# Fitting a minibinder to a YCII-related domain

How does a binder grip a helical surface where small alanines sit among leucines and polar side chains? Alanine offers only a methyl group to pack against, while its polar neighbours need new partners if they are to give up water. That is the problem posed by our target, a YCII-related domain-containing protein from Chitinibacteraceae.

Target sequence: MRYIVRFHDRPDTAALRHEVLAAHLAWLEQHRDQVLVAGSLWPEAAERAEGGLWIVEADSEAAIRDWMQTDPFWTCGLRASVEIFRWRKAFPERNVAV

Starting minibinder, 85 residues: MKISISIYRFKKKDSPYYLQLIRVKKEKSDGKYSVDFFLFEQKEGDEEAVLLLKEKDDKLYSEEEAEKLFEEKKKYFKKVNIEIR

Co-folded model of the target and the binder:
């Protein structure tokens, strides 16, 4: 099943994010079979990321919530909240490199 | 399953960038671990990092072996950094 995972970050965490980023990216590589796409969310005028977005392949929302607990961005306290949605392509035959 | 992430950070020679050697250790059975290494490049204050290389093998390591391997990789990548711009 395909999911969108949207993170909202705590305020005033740019230094924390900088310190933890490489560990987070290594964690993402370890989970590349589940977290197919990952990126940071930047409000239009923002000078820093304020959240994150994943496209995930998983068996359930509960499974995602379980294994994401070891993500350095989660364990360091950067993420204030997470929203998880089932997701389907509007055009199932399209494949886009993102 | 337990995942442990360890970081070793060092300055890239003649550069505003630094390197981060990341060890990801996963317990596969009691007292035996898989160990993967990642080398990232990051500029101070930057919100992005670049994966330079990834090393993985199929061997399982004890806790002591995993620590010894990390020390050996720290020395190796510091030495290679002298040769990389």

All structures and outcomes here are computed rather than measured, so real binding may differ. Each mutant carries substitutions in the working design, the best binder so far.

## Mutant 1

Does Ile22Phe affect how the binder binds the target?

Prediction: It seems to, and binding weakens greatly. Ile22, on the binder's second strand, rests against target Ala22, Ala23 and Ala26. With phenylalanine, no reliable complex emerges. The ring is probably too bulky for so close an approach.

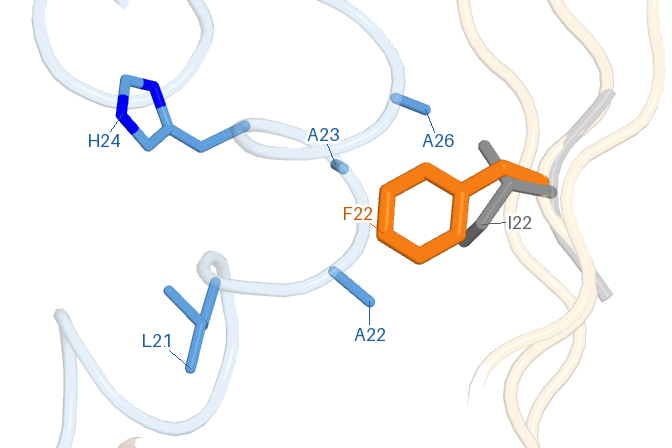
Ile22Phe laid onto the earlier pose near target Ala22, Ala23 and Ala26, with the old side chain gray, the new one orange and target residues blue. Each close-up shows one of several predicted models, with close polar atoms joined by dashes; some don't hold up in repeat predictions, and the text doesn't count them.

## Mutant 2

Does the mutant with Gln20Ile and Gln42His gain or lose affinity?

Prediction: It loses a great deal. Binder Gln20 touches target Ala22, while Gln42, on the third strand, hydrogen-bonds to target His18. The mutant's placement is uncertain, and we cannot divide the blame between the substitutions.

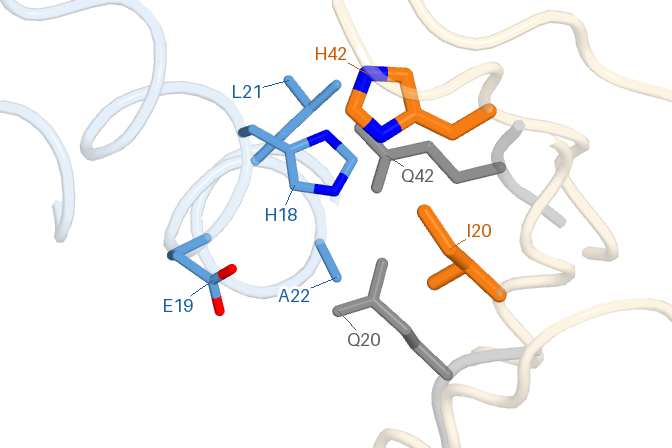
Gln20Ile and Gln42His beside target His18, Glu19, Leu21 and Ala22.

## Mutant 3

Is the mutant with Gln42His and Asp46Thr expected to bind more strongly?

Prediction: No, it appears to bind far more weakly. Both original residues hydrogen-bond to target His18, Asp46 through its loop backbone. No dependable pose remains, perhaps because the arrangement around that histidine is disturbed.

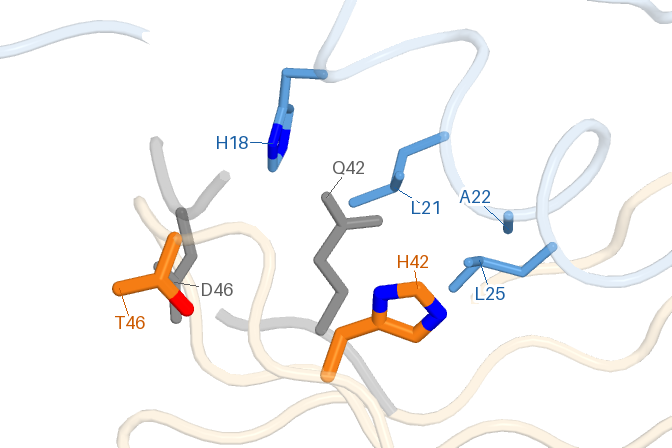
Gln42His and Asp46Thr with target His18, Leu21, Ala22 and Leu25.

## Mutant 4

What does Ile5Lys do to affinity?

Prediction: It reduces it sharply. Ile5, on the first strand, nestles against target Ala23, Trp27 and Pro72. The mutant cannot be placed with confidence, plausibly because burying a charge in this nonpolar patch costs too much.

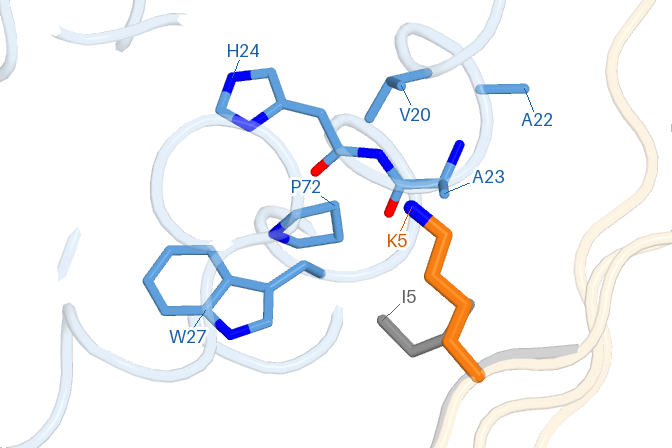
Ile5Lys laid onto the earlier pose near target Ala23, Trp27 and Pro72.

## Mutant 5

Does Glu47Asp make a difference to binding?

Prediction: It seems to, and binding improves. This loop residue keeps its salt bridge to target Arg17 and its contact with target Trp42, but gives up a backbone hydrogen bond to the arginine. The contacts alone do not explain the gain, though a shorter side chain may cost less to hold still. Asp47 joins the working design.

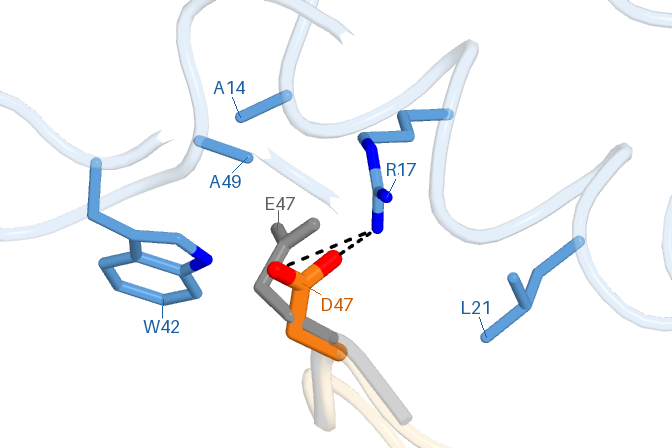
Glu47Asp beside target Arg17, Leu21 and Trp42.

## Mutant 6

Does the Ala49Glu mutant gain or lose affinity?

Prediction: It loses heavily. The binder's Ala49 sets its methyl group against target Leu21. Glutamate brings length and charge to that contact, and either could explain why no convincing complex is found.

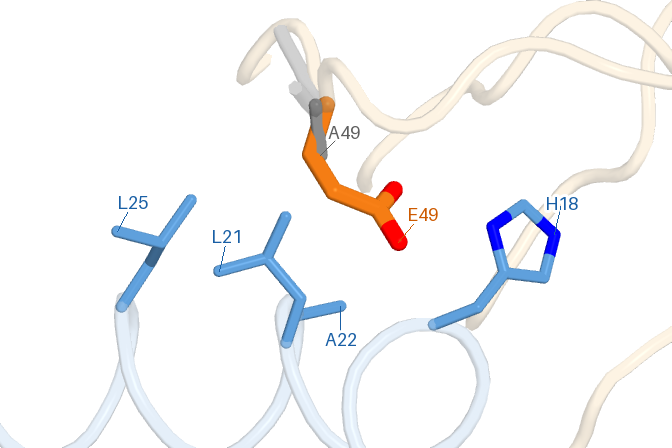
Ala49Glu near target His18, Leu21, Ala22 and Leu25.

## Mutant 7

Should Gln20Ser with Phe40Tyr give stronger binding?

Prediction: Yes, binding appears stronger. Ser20 only grazes target Ala22, where glutamine makes fuller contact. On the third strand, Tyr40 keeps the ring against target Ala22 and Leu25 but loses Ala26.

Hydrogen bonds to target His18 also shift: those from binder Tyr18, Gln42 and the Asp46 backbone go, and one from the Lys43 backbone appears. These changes offer no obvious cause, and neither substitution can claim the credit alone. Both are carried forward.

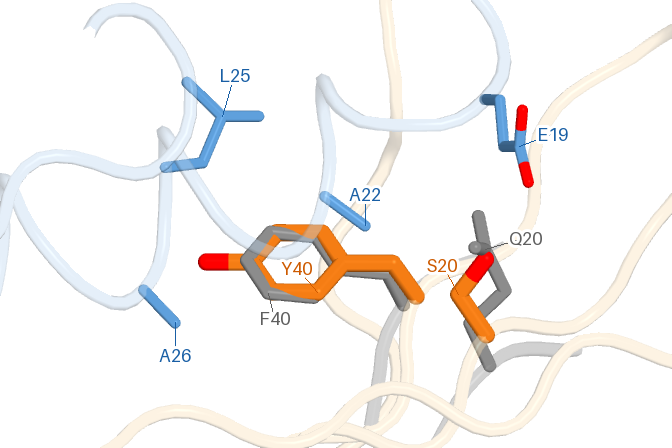
Gln20Ser and Phe40Tyr with target Glu19, Ala22, Leu25 and Ala26.

## Mutant 8

A basic question: what does Glu41Ala do to affinity?

Prediction: It leaves it about the same. Neither residue makes lasting contact with the target. Side chains alternate sides along a strand, so binder position 41 probably points away while 40 and 42 face the site. Glu41 stays.

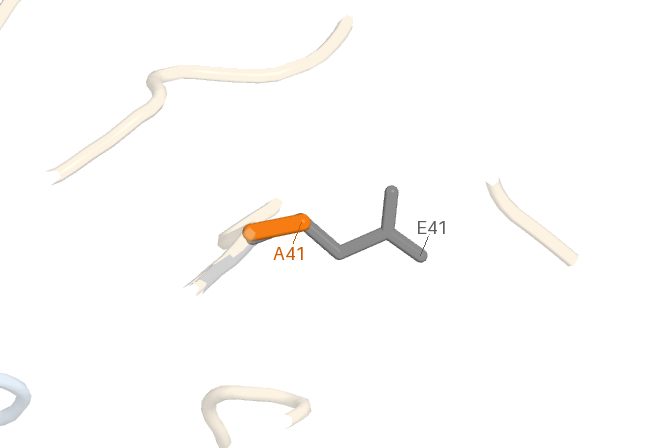
Glu41Ala, with no target residue near enough to draw.

## Mutant 9

Does Ile3Met affect binding?

Prediction: It doesn't appear to. Ile3, on the first strand, skims target His31 and Thr70, whereas methionine settles against target Gln30 and His31. Fuller contact brings no clear benefit here, and the working design keeps isoleucine.

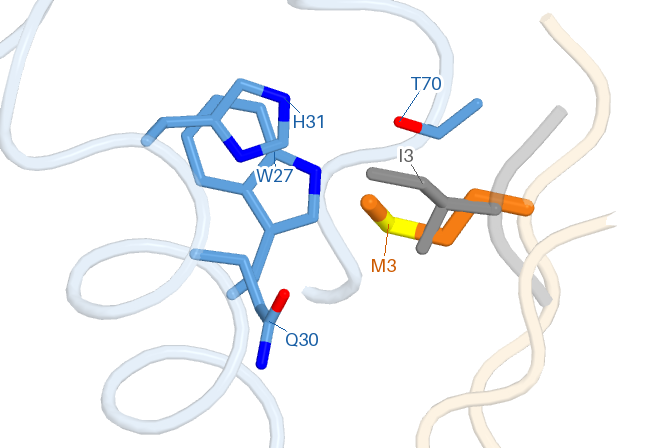
Ile3Met near target Trp27, Gln30, His31 and Thr70.

## Mutant 10

Is affinity gained or lost with Arg9Leu, Gly45Gln, Asp46Thr and Asp47Trp?

Prediction: Much is lost. In the working design, Arg9 touches target Glu19, the Gly45 backbone hydrogen-bonds to target His18, and Asp46 brushes that histidine. Binder Asp47 pairs with target Arg17 and touches target Trp42. The mutant has no trustworthy pose. Losing a flexible glycine and a salt bridge from one loop could be responsible, but the effects cannot be separated.

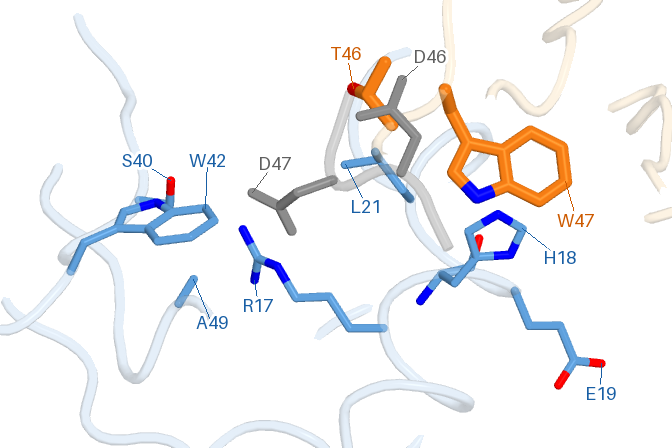
Asp46Thr and Asp47Trp laid onto the earlier pose near target Arg17, His18 and Trp42.

## Mutant 11

Is binding expected to be stronger with Ile3Met, Ile7Val, Phe38Tyr and Asn81Asp?

Prediction: Yes, it appears stronger. Tyr38, on the third strand, keeps phenylalanine's packing against target Ala26 and Glu29 and adds a hydrogen bond to target Gln30. Met3 again reaches target Gln30 and His31, while the smaller Val7 nearly loses touch with target Ala23. Binder position 81 has no steady contact either way, and binder Lys26 stops packing against target Gln30.

The new hydrogen bond is an attractive explanation, since Ile3Met alone changes little, but Phe38Tyr is not tested by itself. All four substitutions enter the working design.

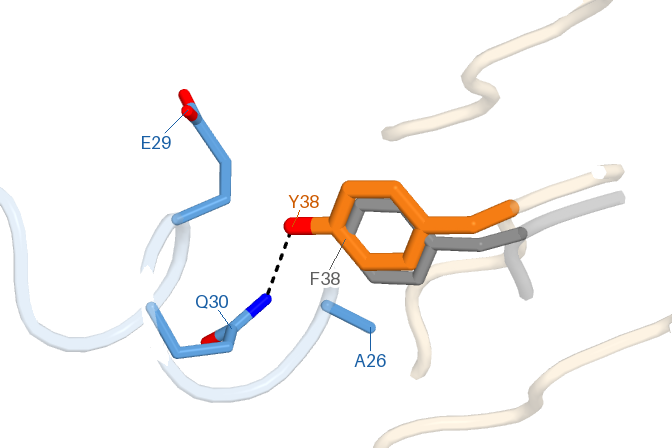
Phe38Tyr beside target Ala26, Glu29 and Gln30.

## Mutant 12

What does Ser62Thr do to affinity?

Prediction: It leaves it essentially alone. Neither side chain at this loop position engages the target, so the extra methyl group presumably has nothing to offer. Ser62 is retained.

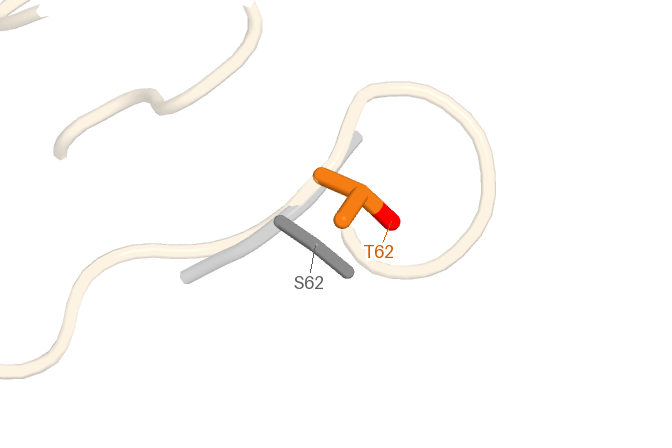
Ser62Thr, with no target residue close enough to show.

## Mutant 13

Do Met3Leu, Asp36Thr, Gln42His and Lys43Arg together affect binding?

Prediction: They seem to, and it weakens markedly. Leu3 only brushes the patch around target Gln30 and His31, and Thr36 loses aspartate's hydrogen bond to that glutamine. Binder His42 lies against target Ala22 instead of bonding to the backbone of target His18.

That target histidine also loses its contact with binder Tyr18 and backbone hydrogen bonds from positions 43 and 45, though it gains one from Asp46. Loosening at both ends of the site probably adds up.

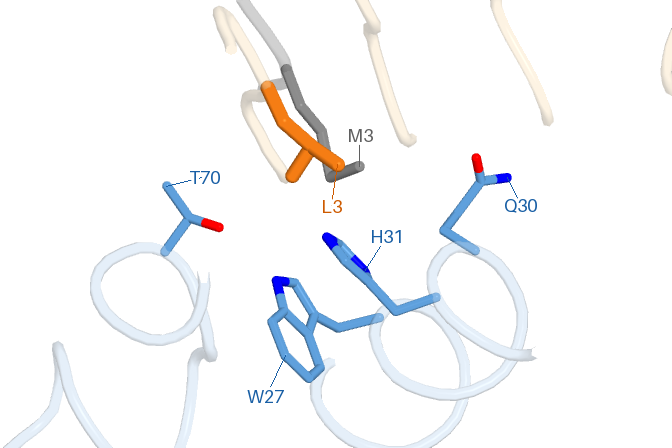
Met3Leu near target Trp27, Gln30, His31 and Thr70.

## Mutant 14

Does the mutant with Lys26Asn, Asp36Glu, Gln42Leu and Lys54Glu gain or lose affinity?

Prediction: It loses a great deal. Asn26 and Glu36 preserve hydrogen bonds to target Gln30. Leu42 still touches target His18, but glutamine's hydrogen bond is gone, as is the one from binder Gly45. On the fourth strand, Glu54 gives up lysine's salt bridge to target Glu29.

These polar losses may outweigh both the relief of repulsion from target Arg32 and the new contacts of binder Met3, Ile5 and Asp47 with target Trp27, Ala23 and Ser40, respectively.

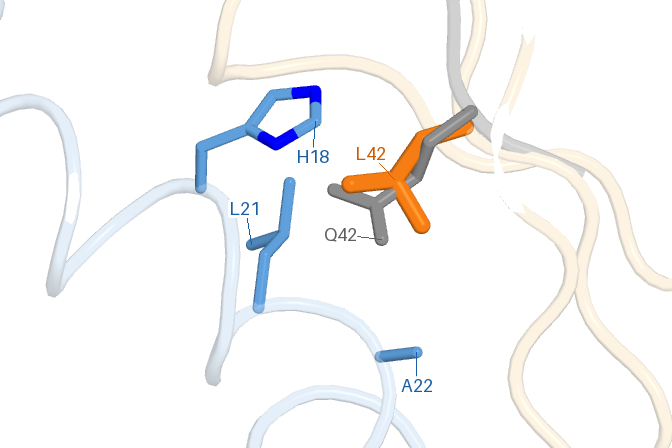
Gln42Leu beside target His18, Leu21 and Ala22.

## Mutant 15

Should Val7Thr, Tyr40Leu, Asp46Leu and Glu48Asp give stronger binding?

Prediction: No, binding appears weaker. Leu40 still covers target Ala22 and Leu25, and binder positions 7 and 48 remain marginal contacts of target Ala23 and Leu21. Target His18 trades a backbone hydrogen bond from binder Lys43 for one from Leu46, and binder Tyr38 replaces Met3 in packing against target Gln30. Such even exchanges leave the loss unexplained.

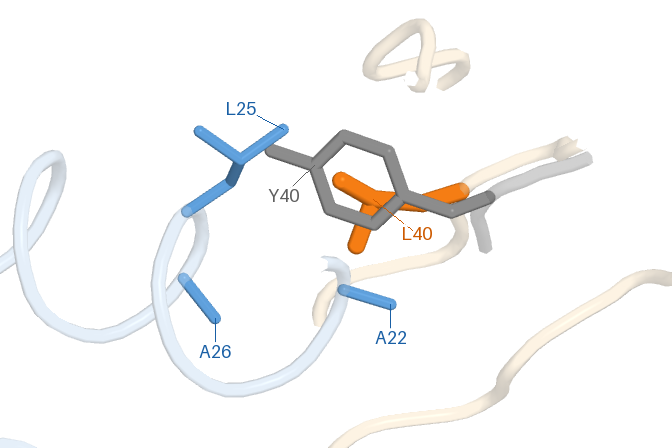
Tyr40Leu with target Ala22, Leu25 and Ala26.

## Mutant 16

What do Ile5Tyr, Asp36Leu, Ala49Tyr and Lys54Arg do to affinity?

Prediction: They reduce it severely. The tyrosines add bulk where Ile5 meets target Trp27 and Pro72 and where binder Ala49 meets target Leu21. Leucine's side chain cannot reproduce Asp36's hydrogen bond to target Gln30, although arginine could in principle still pair with target Glu29. With no credible pose to inspect, crowding remains a guess.

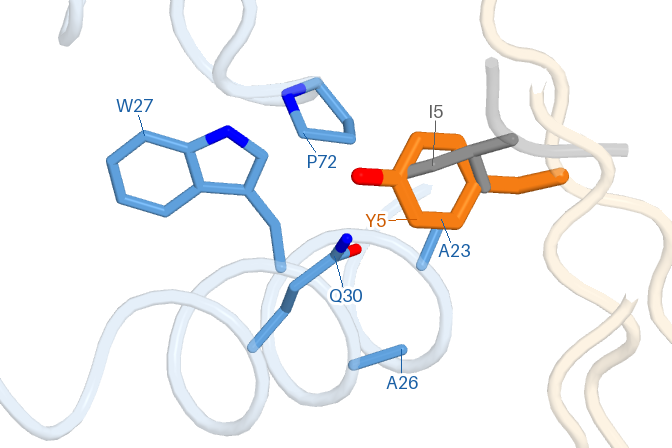
Ile5Tyr near target Ala23, Trp27 and Pro72.

## The resulting design

Mutant 11 is the best overall and is predicted to bind far better than the starting design. It carries Ile3Met, Ile7Val, Gln20Ser, Phe38Tyr, Phe40Tyr, Glu47Asp and Asn81Asp.

Final sequence: MKMSISVYRFKKKDSPYYLSLIRVKKEKSDGKYSVDFYLYEQKEGDDEAVLLLKEKDDKLYSEEEAEKLFEEKKKYFKKVDIEIR

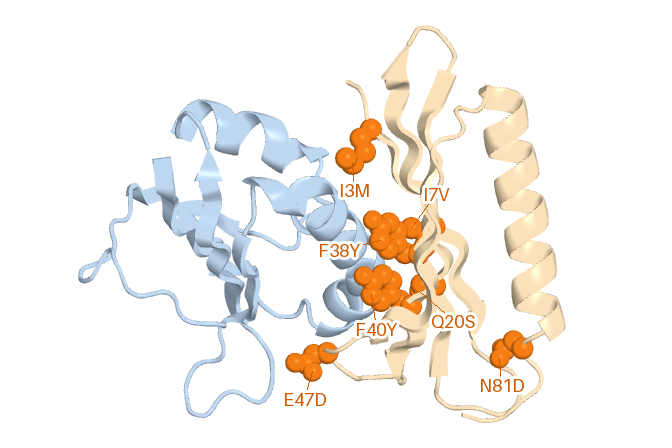
The final complex, with the target pale blue, the binder pale orange and side chains that differ from the start as orange spheres.

So what does this target want? The predictions favor compact nonpolar side chains at the close contacts: binder Ile22 over the target's alanines, Ile5 against target Trp27 and Pro72, and Ala49 against target Leu21. They also favor designs with tyrosines at binder positions 38 and 40, lying along the target from Ala22 to Gln30, though each arrives alongside other substitutions.

Around this core, the favored design supplies polar partners. Binder Gln42, Arg9 and the backbone at 43 and 45 hydrogen-bond to target His18. Binder Lys26, Asp36 and Tyr38 do the same for target Gln30, and Lys54 pairs with target Glu29. Aspartate is preferred to glutamate at binder position 47, beside target Trp42, although its salt bridge is not seen in the final model.

The predictions argue against a bulky ring at binder position 22, lysine at 5 and glutamate at 49. They also suggest leaving Gln42 alone: every mutant replacing it fares far worse, though none isolates its effect.